Engineer: A phenylalanine sits in a proline-rich loop at the site on our target, a bacterial HEPN domain-containing protein. The binder is a nanobody, and both chains are numbered sequentially, without an antibody scheme.

Target: MNDALHNLVREWIEKAESDWKIAWHDIQTDDPTPDMVCFHMQQCVEKYLKAFLVLHQLSFRRTHDIAELIEGCAEVDPEFNTLYQVEADSLSFYGVEIRYPSFIPKPSLADAQRCNQIAQAVRAFGIEKLRQGGMQI

Starting binder: EVQLVESGGGLVQAGGSLRLSCAASGFGGRPHISGWYRQAPGKQRVVVASIGPFEGTAYPDSVKGRFTISRDNAKNTVYLQMNSLKPEDTAVYYCAKGYLGGDLLIPHWGQGTQVTVSS

A model of the two together, with the target as the first chain:
């Protein structure tokens, strides 16, 4: 497979890993910032799904809609539909632009812990699928 | 089509309790957020409880410790338990649910249920 494609996929993975690291470290402190944890875990999941689409040379919209990205990945590998079982599509609430700011509650610590669990599952799943697709990671 | 129906309002003496229910139809089990709002005569509608997609809750100081929001996803229903009610809690109470439509949060509102707290 060509080096330019793999380098582009690595760039997406590196950005996803940066989001995961910031949120993962923050949730483990004694005074975490739950809204930022949820945001970065959503970004991590989004970028892993986009990395998979890039590896398979598929286009995607500029979107934070995790369900749309899962559907695109599932056209290549139907096992991506199992990500609904961990509620990965619910992370989209933390990536969307809010037109009604009083409507969304601030995430609790429990919400952030759930976002972390989802992102951890999707990250592990995404890394394995990228390896199966030829990435050395 | 999304429809929300509140119930459980009424007249209660100060110190009493009420439980409001909000039943939804047309949602099909989609991920959502929910909230309860109230509007006293001549005032703006304000949030009194909210619950996120993963069970996180939030309350303003004026009701914290007295009001509890909860959700039964199997029944597509959200609840507001109101304890230690005060005359200041008198208002029309509305439930609201927010669903994603693409990259936008789209709120839906119920018709409201009157809560009157007498001294």
């Amino acid at each position: 497979m060509n080096d330019a494609l793999h380098n582009l996929v690595r760039e997406w993975i590196e950005k996803a890993e940066s989001d995961w690291k910031i949120a993962w470290h923050d949730i483990q402190t004694d005074d975490p910032t739950p809204d930022m944890v949820c945001f970065h875990m959503q970004q991590c999941v989004e970028k892993y799904l986009k990395a998979f689409l890039v590896l398979h040379q598929l286009s995607f919209r500029r979107t934070h809609d995790i369900a749309e990205l899962i559907e695109g990945c599932a056209e290549v590998d139907p096992e991506f539909n199992t990500l609904y079982q961990v509620e990965a599509d619910s992370l989209s609430f933390y990536g969307v632009e809010i037109r009604y700011p009083s409507f969304i509650p601030k995430p609790s610590l429990a919400d952030a812990q759930r976002c972390n669990q989802i992102a951890q599952a999707v990250r592990a799943f995404g890394i394995e699928k990228l390896r199966q697709g030829g990435m050395q990671i | 089509e999304v429809q929300l129906v509140e119930s459980g309002g009424g007249l209660v003496q100060a110190g009493g309790s009420l439980r409001l229910s909000c039943a939804a139809s047309g949602f099909g089990g989609r991920p959502h957020i929910s909230g309860w709002y109230r509007q006293a005569p001549g005032k703006q509608r304000v949030v009194v409880a909210s619950i996120g997609p993963f069970e996180g809750t939030a309350y303003p100081d004026s009701v914290k410790g007295r009001f509890t929001i909860s959700r039964d996803n199997a029944k597509n229903t959200v609840y507001l338990q109101m304890n230690s009610l005060k005359p200041e809690d008198t208002a029309v109470y509305y439930c609201a649910k927010g669903y994603l439509g693409g990259d936008l949060l789209i709120p839906h509102w119920g018709q409201g249920t009157q809560v009157t707290v007498s001294s």

Analyst: All the structures and outcomes I describe come from computation, not from experiment.

Engineer: Is His32Thr, in CDR1, harmful or helpful?

Analyst: Helpful, by prediction, so it enters the running best. Both side chains only graze the target's Phe93. The binder's Glu55 gains a backbone hydrogen bond to target Asp111, so the benefit may be indirect.

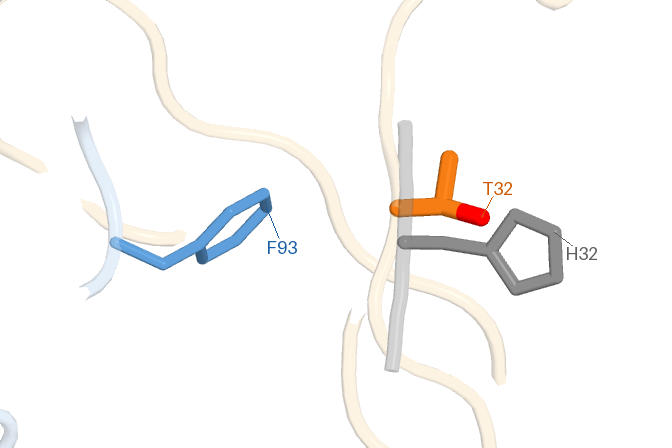
His32Thr beside target Phe93, with the old side chain gray, the new one orange and target residues blue. Each close-up shows one of several predicted models, with close polar atoms joined by dashes; some don't hold up in repeat predictions, and the text doesn't count them.

Engineer: If we make Gly56Ile + Gly102Ala, do we lose affinity?

Analyst: Yes, predicted affinity falls sharply, and both glycines stay. Gly56 in CDR2 hydrogen-bonds through its backbone to target Asp111, while Gly102 in CDR3 brushes target Arg61 and Asp65. The variant cannot be placed reliably on the target, so there are no new contacts to explain the loss.

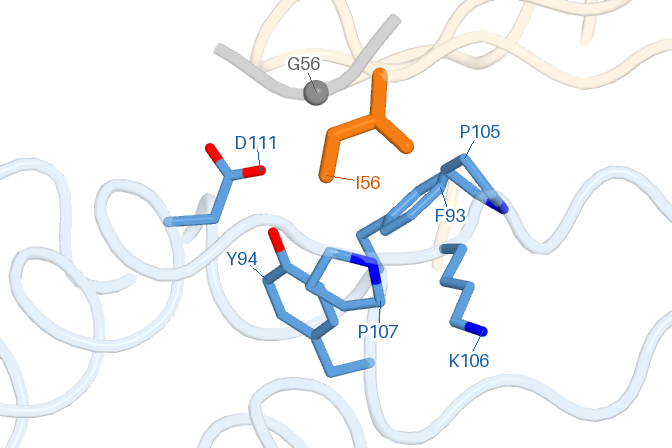
Gly56Ile with target Pro105, Lys106 and Asp111.

Engineer: What does Pro53Val + Leu100Ile do to binding?

Analyst: Modelled binding becomes stronger, and both mutations carry forward. In CDR2, Val53 keeps proline's contacts with target Phe93 and Tyr94 and adds Ser90. In CDR3, Ile100 rests on target Ser92, Phe93 and Val96, as leucine does. Beta-branched side chains may fit this largely hydrophobic patch better, though neither mutation can take sole credit.

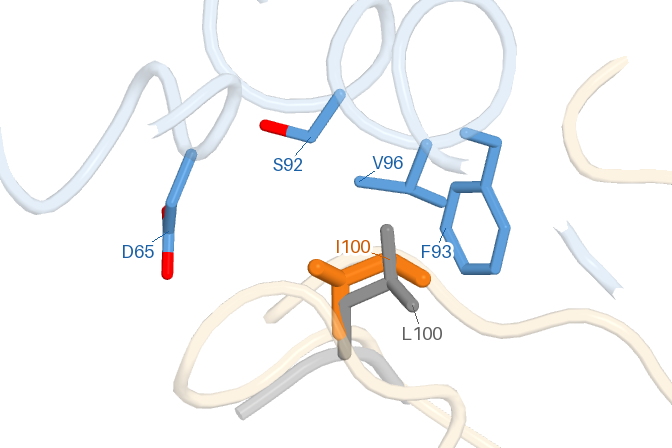
Leu100Ile with target Ser92, Phe93 and Val96.

Engineer: Does Ile100Asn + Gly101Val reduce affinity?

Analyst: Yes, the predicted drop is large, so neither is kept. Asn100 hardly reaches the patch that isoleucine covers, Val101 loses glycine's faint contact with target Asp65, and the binder shifts its pose. A polar amide probably suits that patch poorly, but losing a flexible glycine could also matter.

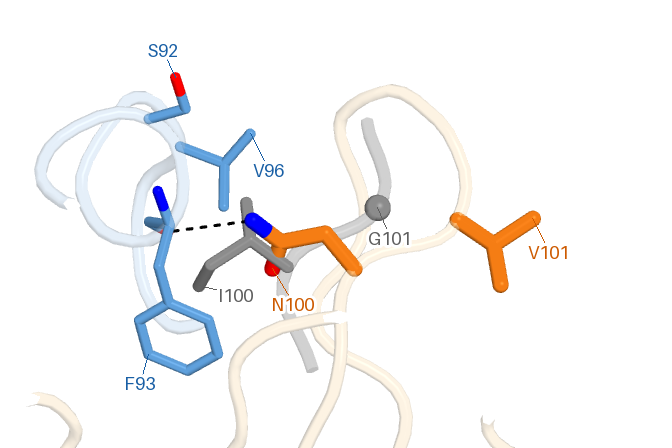
Ile100Asn + Gly101Val near target Ser92, Phe93 and Val96, with the old binder laid onto the new pose.

Engineer: Does Glu55Arg help or harm?

Analyst: It harms predicted binding, so Glu55 stays. This CDR2 position loses its backbone hydrogen bond to target Asp111. Although arginine carries the complementary charge, it only skims that aspartate and forms no salt bridge.

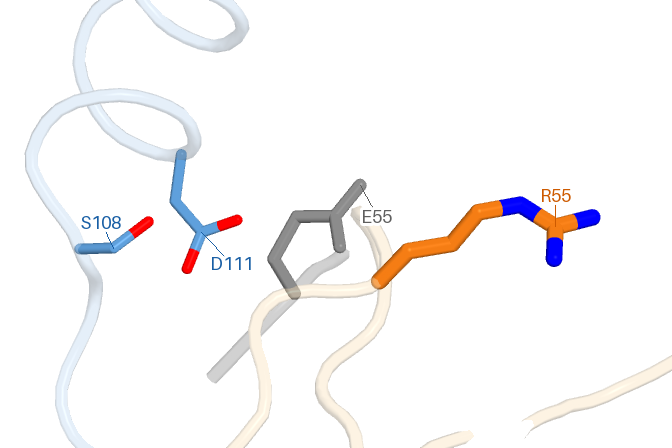
Glu55Arg with target Ser108 and Asp111.

Engineer: With Gly56Ser + Leu104Arg, do we lose affinity?

Analyst: No, we are predicted to gain it, and both join the running best. Ser56 hydrogen-bonds to target Asp111 and the backbone of Lys106 and Ser108, and lies against Pro105. A small hydroxyl side chain seems well matched to that loop. Binder position 104 has no stable contact before or after, so serine is the likelier cause, though this step does not isolate it.

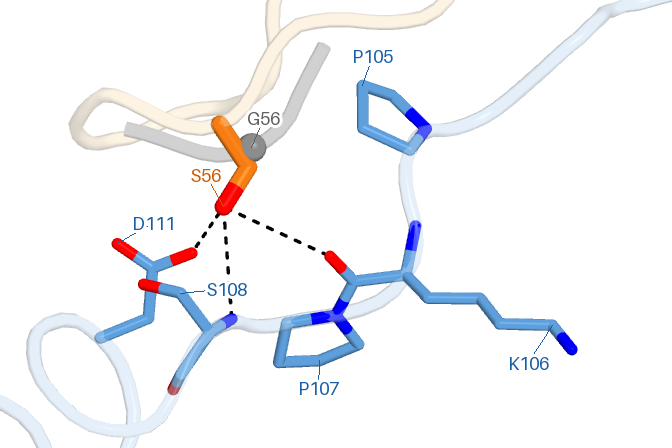
Gly56Ser with target Pro105, Lys106, Ser108 and Asp111.

Engineer: What consequence does Pro31Glu + Leu105Phe have?

Analyst: Computed binding becomes much weaker, and the pair is dropped. Pro31 in CDR1 sits against target Asp89 and Ser90; glutamate reaches Phe93 but brings a like charge near Asp89. Phe105 in CDR3 adds target Phe93 and Phe103 to leucine's contact with Ile98, yet the binder's Asp103 loses its salt bridge to target Arg61 and hydrogen bond to Thr63. Repulsion, bulk or both may be responsible.

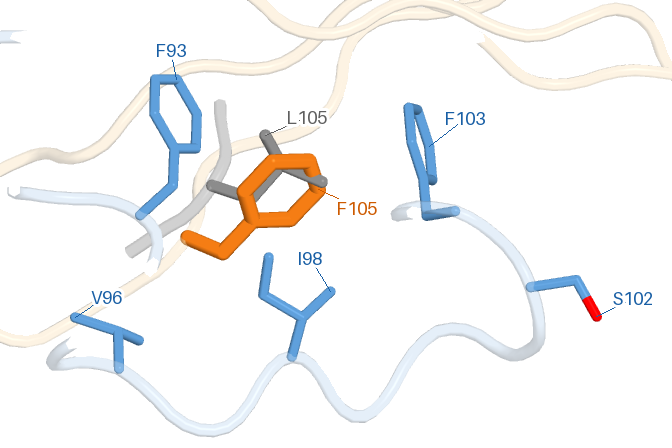
Leu105Phe with target Phe93, Ile98 and Phe103.

Engineer: Does Ile51Leu + Ile100Met lower affinity?

Analyst: No, predicted affinity is about the same, and the running best stands. Either residue at binder position 51 just brushes target Pro105. Met100 holds target Ser92 and Phe93 but gives up Val96, suggesting some latitude among hydrophobic side chains here.

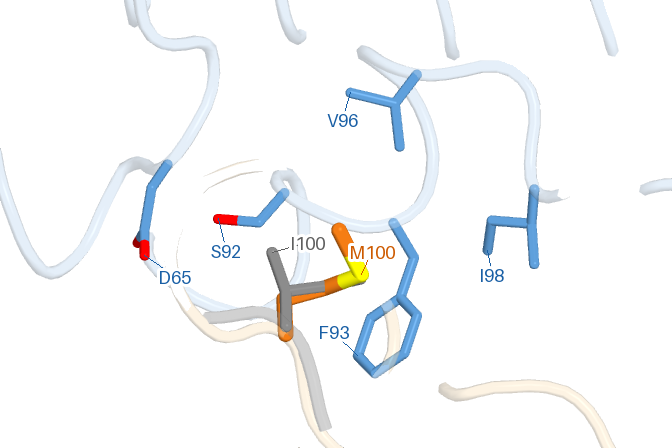
Ile100Met with target Ser92, Phe93 and Val96.

Engineer: Is Gly102Arg harmful or helpful?

Analyst: Neither, according to the prediction, so glycine remains. Arginine has the same marginal contact with target Arg61 and Asp65. Its tolerance hints that Gly56Ile is the more damaging half of the earlier pair with Gly102Ala.

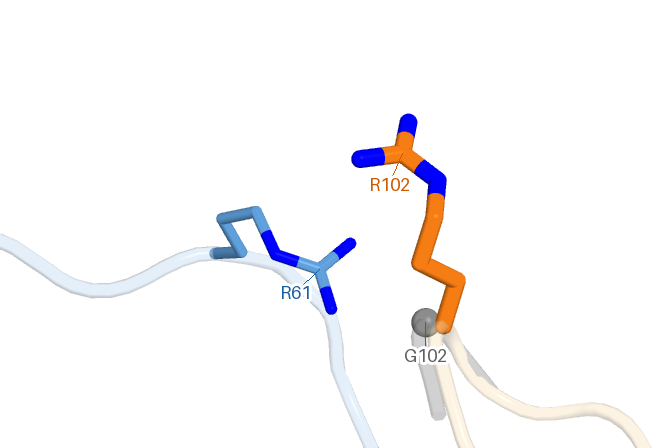
Gly102Arg beside target Arg61.

Engineer: If we make Phe54Trp + Asp103Pro, does affinity suffer?

Analyst: Yes, it falls in the model, and neither is kept. Trp54 retains phenylalanine's contacts with target Ser90, Tyr94, Asp111, Arg114 and Ile118, adding Cys115 and a hydrogen bond to Glu87. Pro103, however, forfeits aspartate's salt bridge to target Arg61 and hydrogen bonds to Thr63 and the His64 backbone. That loss plausibly outweighs anything the larger ring offers.

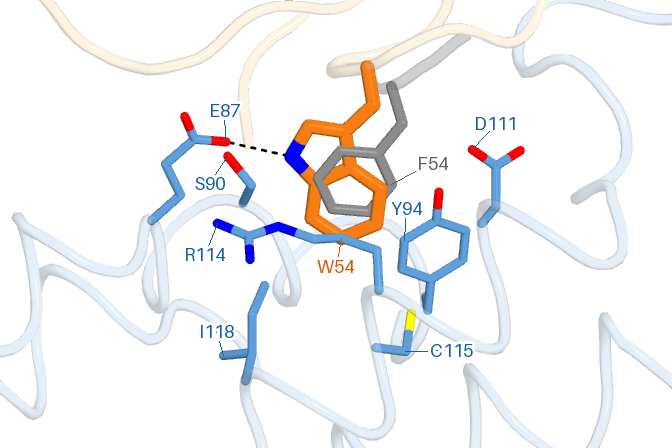
Phe54Trp with target Glu87, Tyr94, Arg114 and Ile118.

Engineer: How does Ile51Ser + Asp103Tyr affect binding?

Analyst: It is expected to weaken, so the running best holds. Ser51, like isoleucine, scarcely meets target Pro105. Tyr103 loses aspartate's polar network and only grazes target Arg62, His64 and Val96. The binder's Gly102 gains backbone hydrogen bonds to target Thr63, His64 and Asp65, apparently without making up the difference.

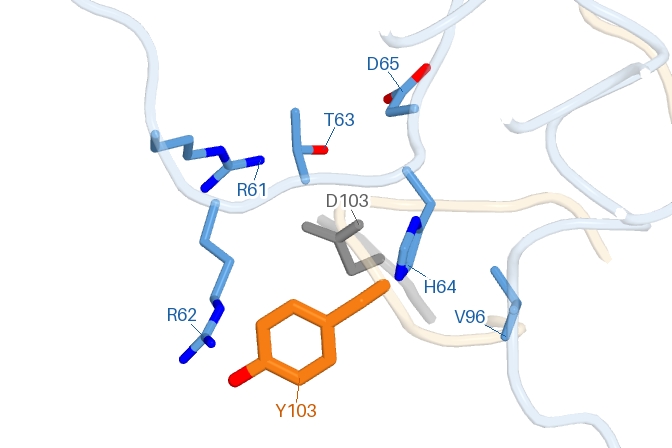
Asp103Tyr with target Arg61, Thr63 and His64.

Engineer: Does Ser50Trp + Tyr99Ala reduce affinity?

Analyst: Yes, greatly in the prediction, and both are set aside. Ser50 in CDR2 hydrogen-bonds to the backbone of target Phe103 and touches Pro105. Tryptophan covers both, plus Ile104, but lacks the bond, and binder Ser56 loses part of its hold on that loop, which suggests crowding. Ala99 loses tyrosine's light touch on target Phe93, and the salt bridge to Arg61 also goes.

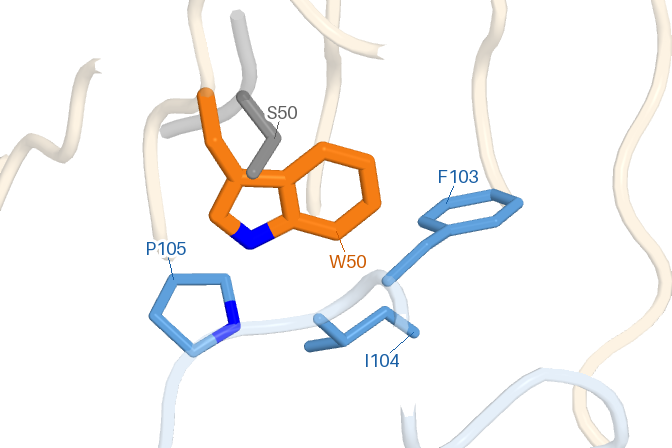
Ser50Trp with target Phe103, Ile104 and Pro105.

Engineer: Is Ile51Pro + Asp103Asn helpful or harmful?

Analyst: Very harmful, as modelled, so neither carries forward. Asn103 is close to aspartate in shape but uncharged, and it loses both the salt bridge and the hydrogen bonds. Pro51 has little contact with the target but could distort the strand leading into CDR2, so charge may not be the whole explanation.

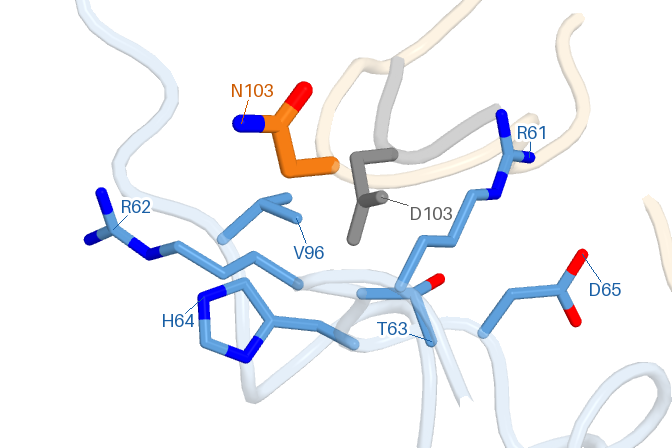
Asp103Asn with target Arg61, Thr63 and His64.

Engineer: If we make Pro31Ile + Arg104Trp, do we lose affinity?

Analyst: Yes, computed affinity falls steeply, and the pair is discarded. Ile31 trades target Asp89 for Phe93 while keeping Ser90. Trp104 skims target Val96 and Arg99, where arginine has no lasting contact. Elsewhere, binder Ser56 lets go of target Pro105 and Ser108, and the bridge to Arg61 breaks. Proline's rigidity may help seat the binder, but the two effects cannot be separated.

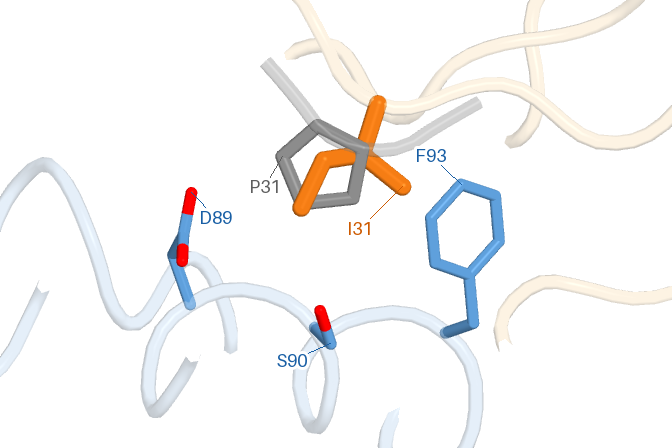
Pro31Ile with target Asp89, Ser90 and Phe93.

Engineer: What consequence does Tyr99Leu have for binding?

Analyst: Essentially none is predicted, so tyrosine stays. Leucine loses a faint contact with target Phe93, while binder Pro31 and Leu105 settle against that ring. Binder Asp103 loses its salt bridge here too, so that loss alone need not be costly.

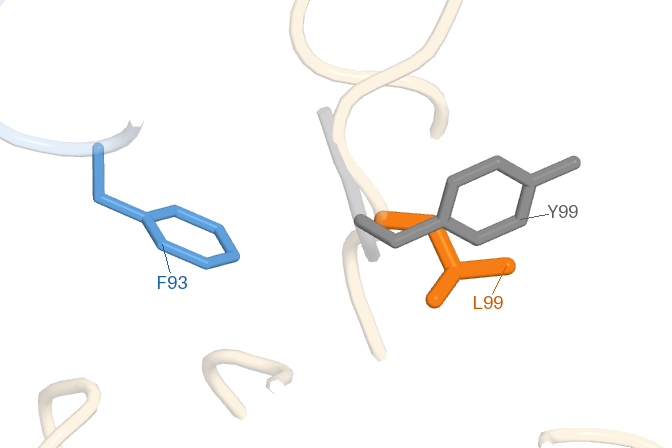
Tyr99Leu beside target Phe93.

Engineer: Does Tyr59Asn reduce affinity?

Analyst: No, modelled affinity stays about level, and the running best is unchanged. This CDR2 tyrosine only grazes target Phe103, and asparagine makes no persistent contact, so there seems little to lose.

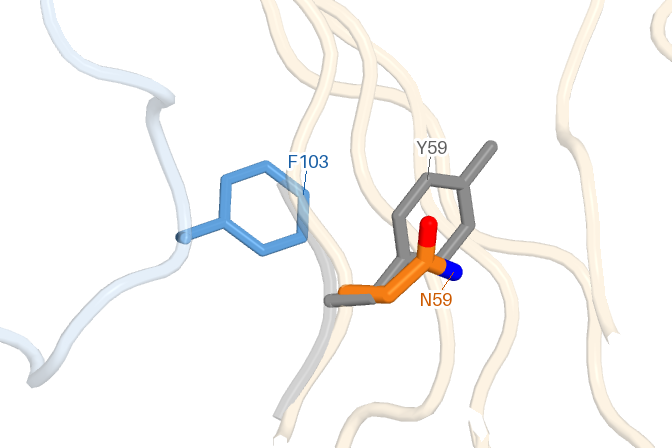
Tyr59Asn beside target Phe103.

Engineer: Is Ser50Val + Ser56Ile harmful or helpful?

Analyst: Strongly harmful, by prediction, so both serines stay. Val50 still touches target Pro105, and Ile56 lies against target Asp111, but neither side chain can replace the serines' hydrogen bonds. Binder Asp103 also loses target Arg61 and Thr63. The missing hydroxyls and added bulk probably suit the target's loop backbone poorly.

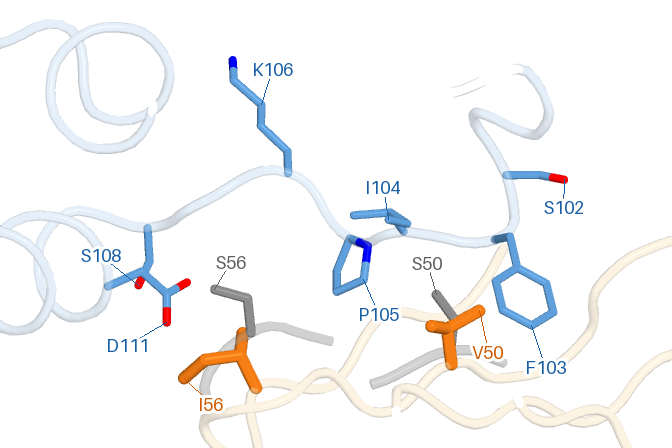
Ser50Val + Ser56Ile with target Phe103, Pro105, Lys106, Ser108 and Asp111.

Engineer: Which design ranks highest overall?

Analyst: The one carrying His32Thr + Pro53Val + Gly56Ser + Leu100Ile + Leu104Arg. It is predicted to bind far better than the start, with a confidently modelled interface.

Its sequence: EVQLVESGGGLVQAGGSLRLSCAASGFGGRPTISGWYRQAPGKQRVVVASIGVFESTAYPDSVKGRFTISRDNAKNTVYLQMNSLKPEDTAVYYCAKGYIGGDRLIPHWGQGTQVTVSS

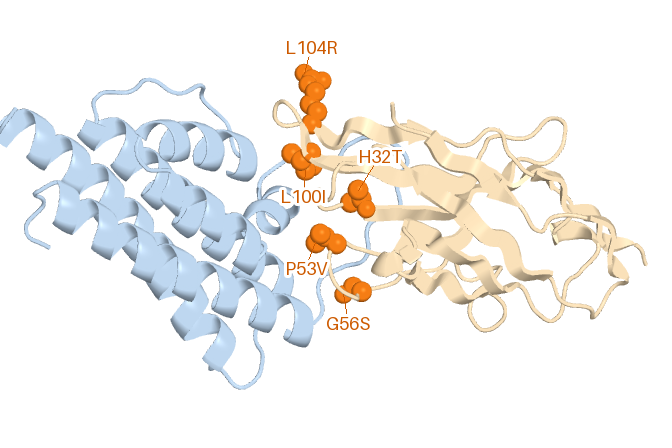
The final complex, with the target pale blue, the binder pale orange and side chains that differ from the start as orange spheres.

Engineer: So what does this target want from a binder?

Analyst: The predictions favor hydrophobic cover around the target's Phe93, Tyr94 and Val96, supplied by binder Ile33, Val53, Phe54 and Ile100, with methionine apparently tolerated at 100. The target's Phe103 rests against binder Val47 and Ala58. Along that proline-rich loop, small hydrogen-bonding residues are favored: binder Ser50 and Ser56 engage the backbone, and Ser56 also reaches target Asp111. Facing the target's Arg61, Thr63 and His64, the preference is for aspartate at binder position 103. Every variant replacing it fares worse, although each carries a second mutation.

On the binder, the predictions also favor keeping Pro31, Thr32 and Glu55, while positions 59, 99 and 102 show some freedom. They argue against arginine at 55 and, less certainly because the evidence comes from paired mutations, against bulky or nonpolar replacements for the two serines, a polar residue at 100, and a negative charge beside the target's Asp89.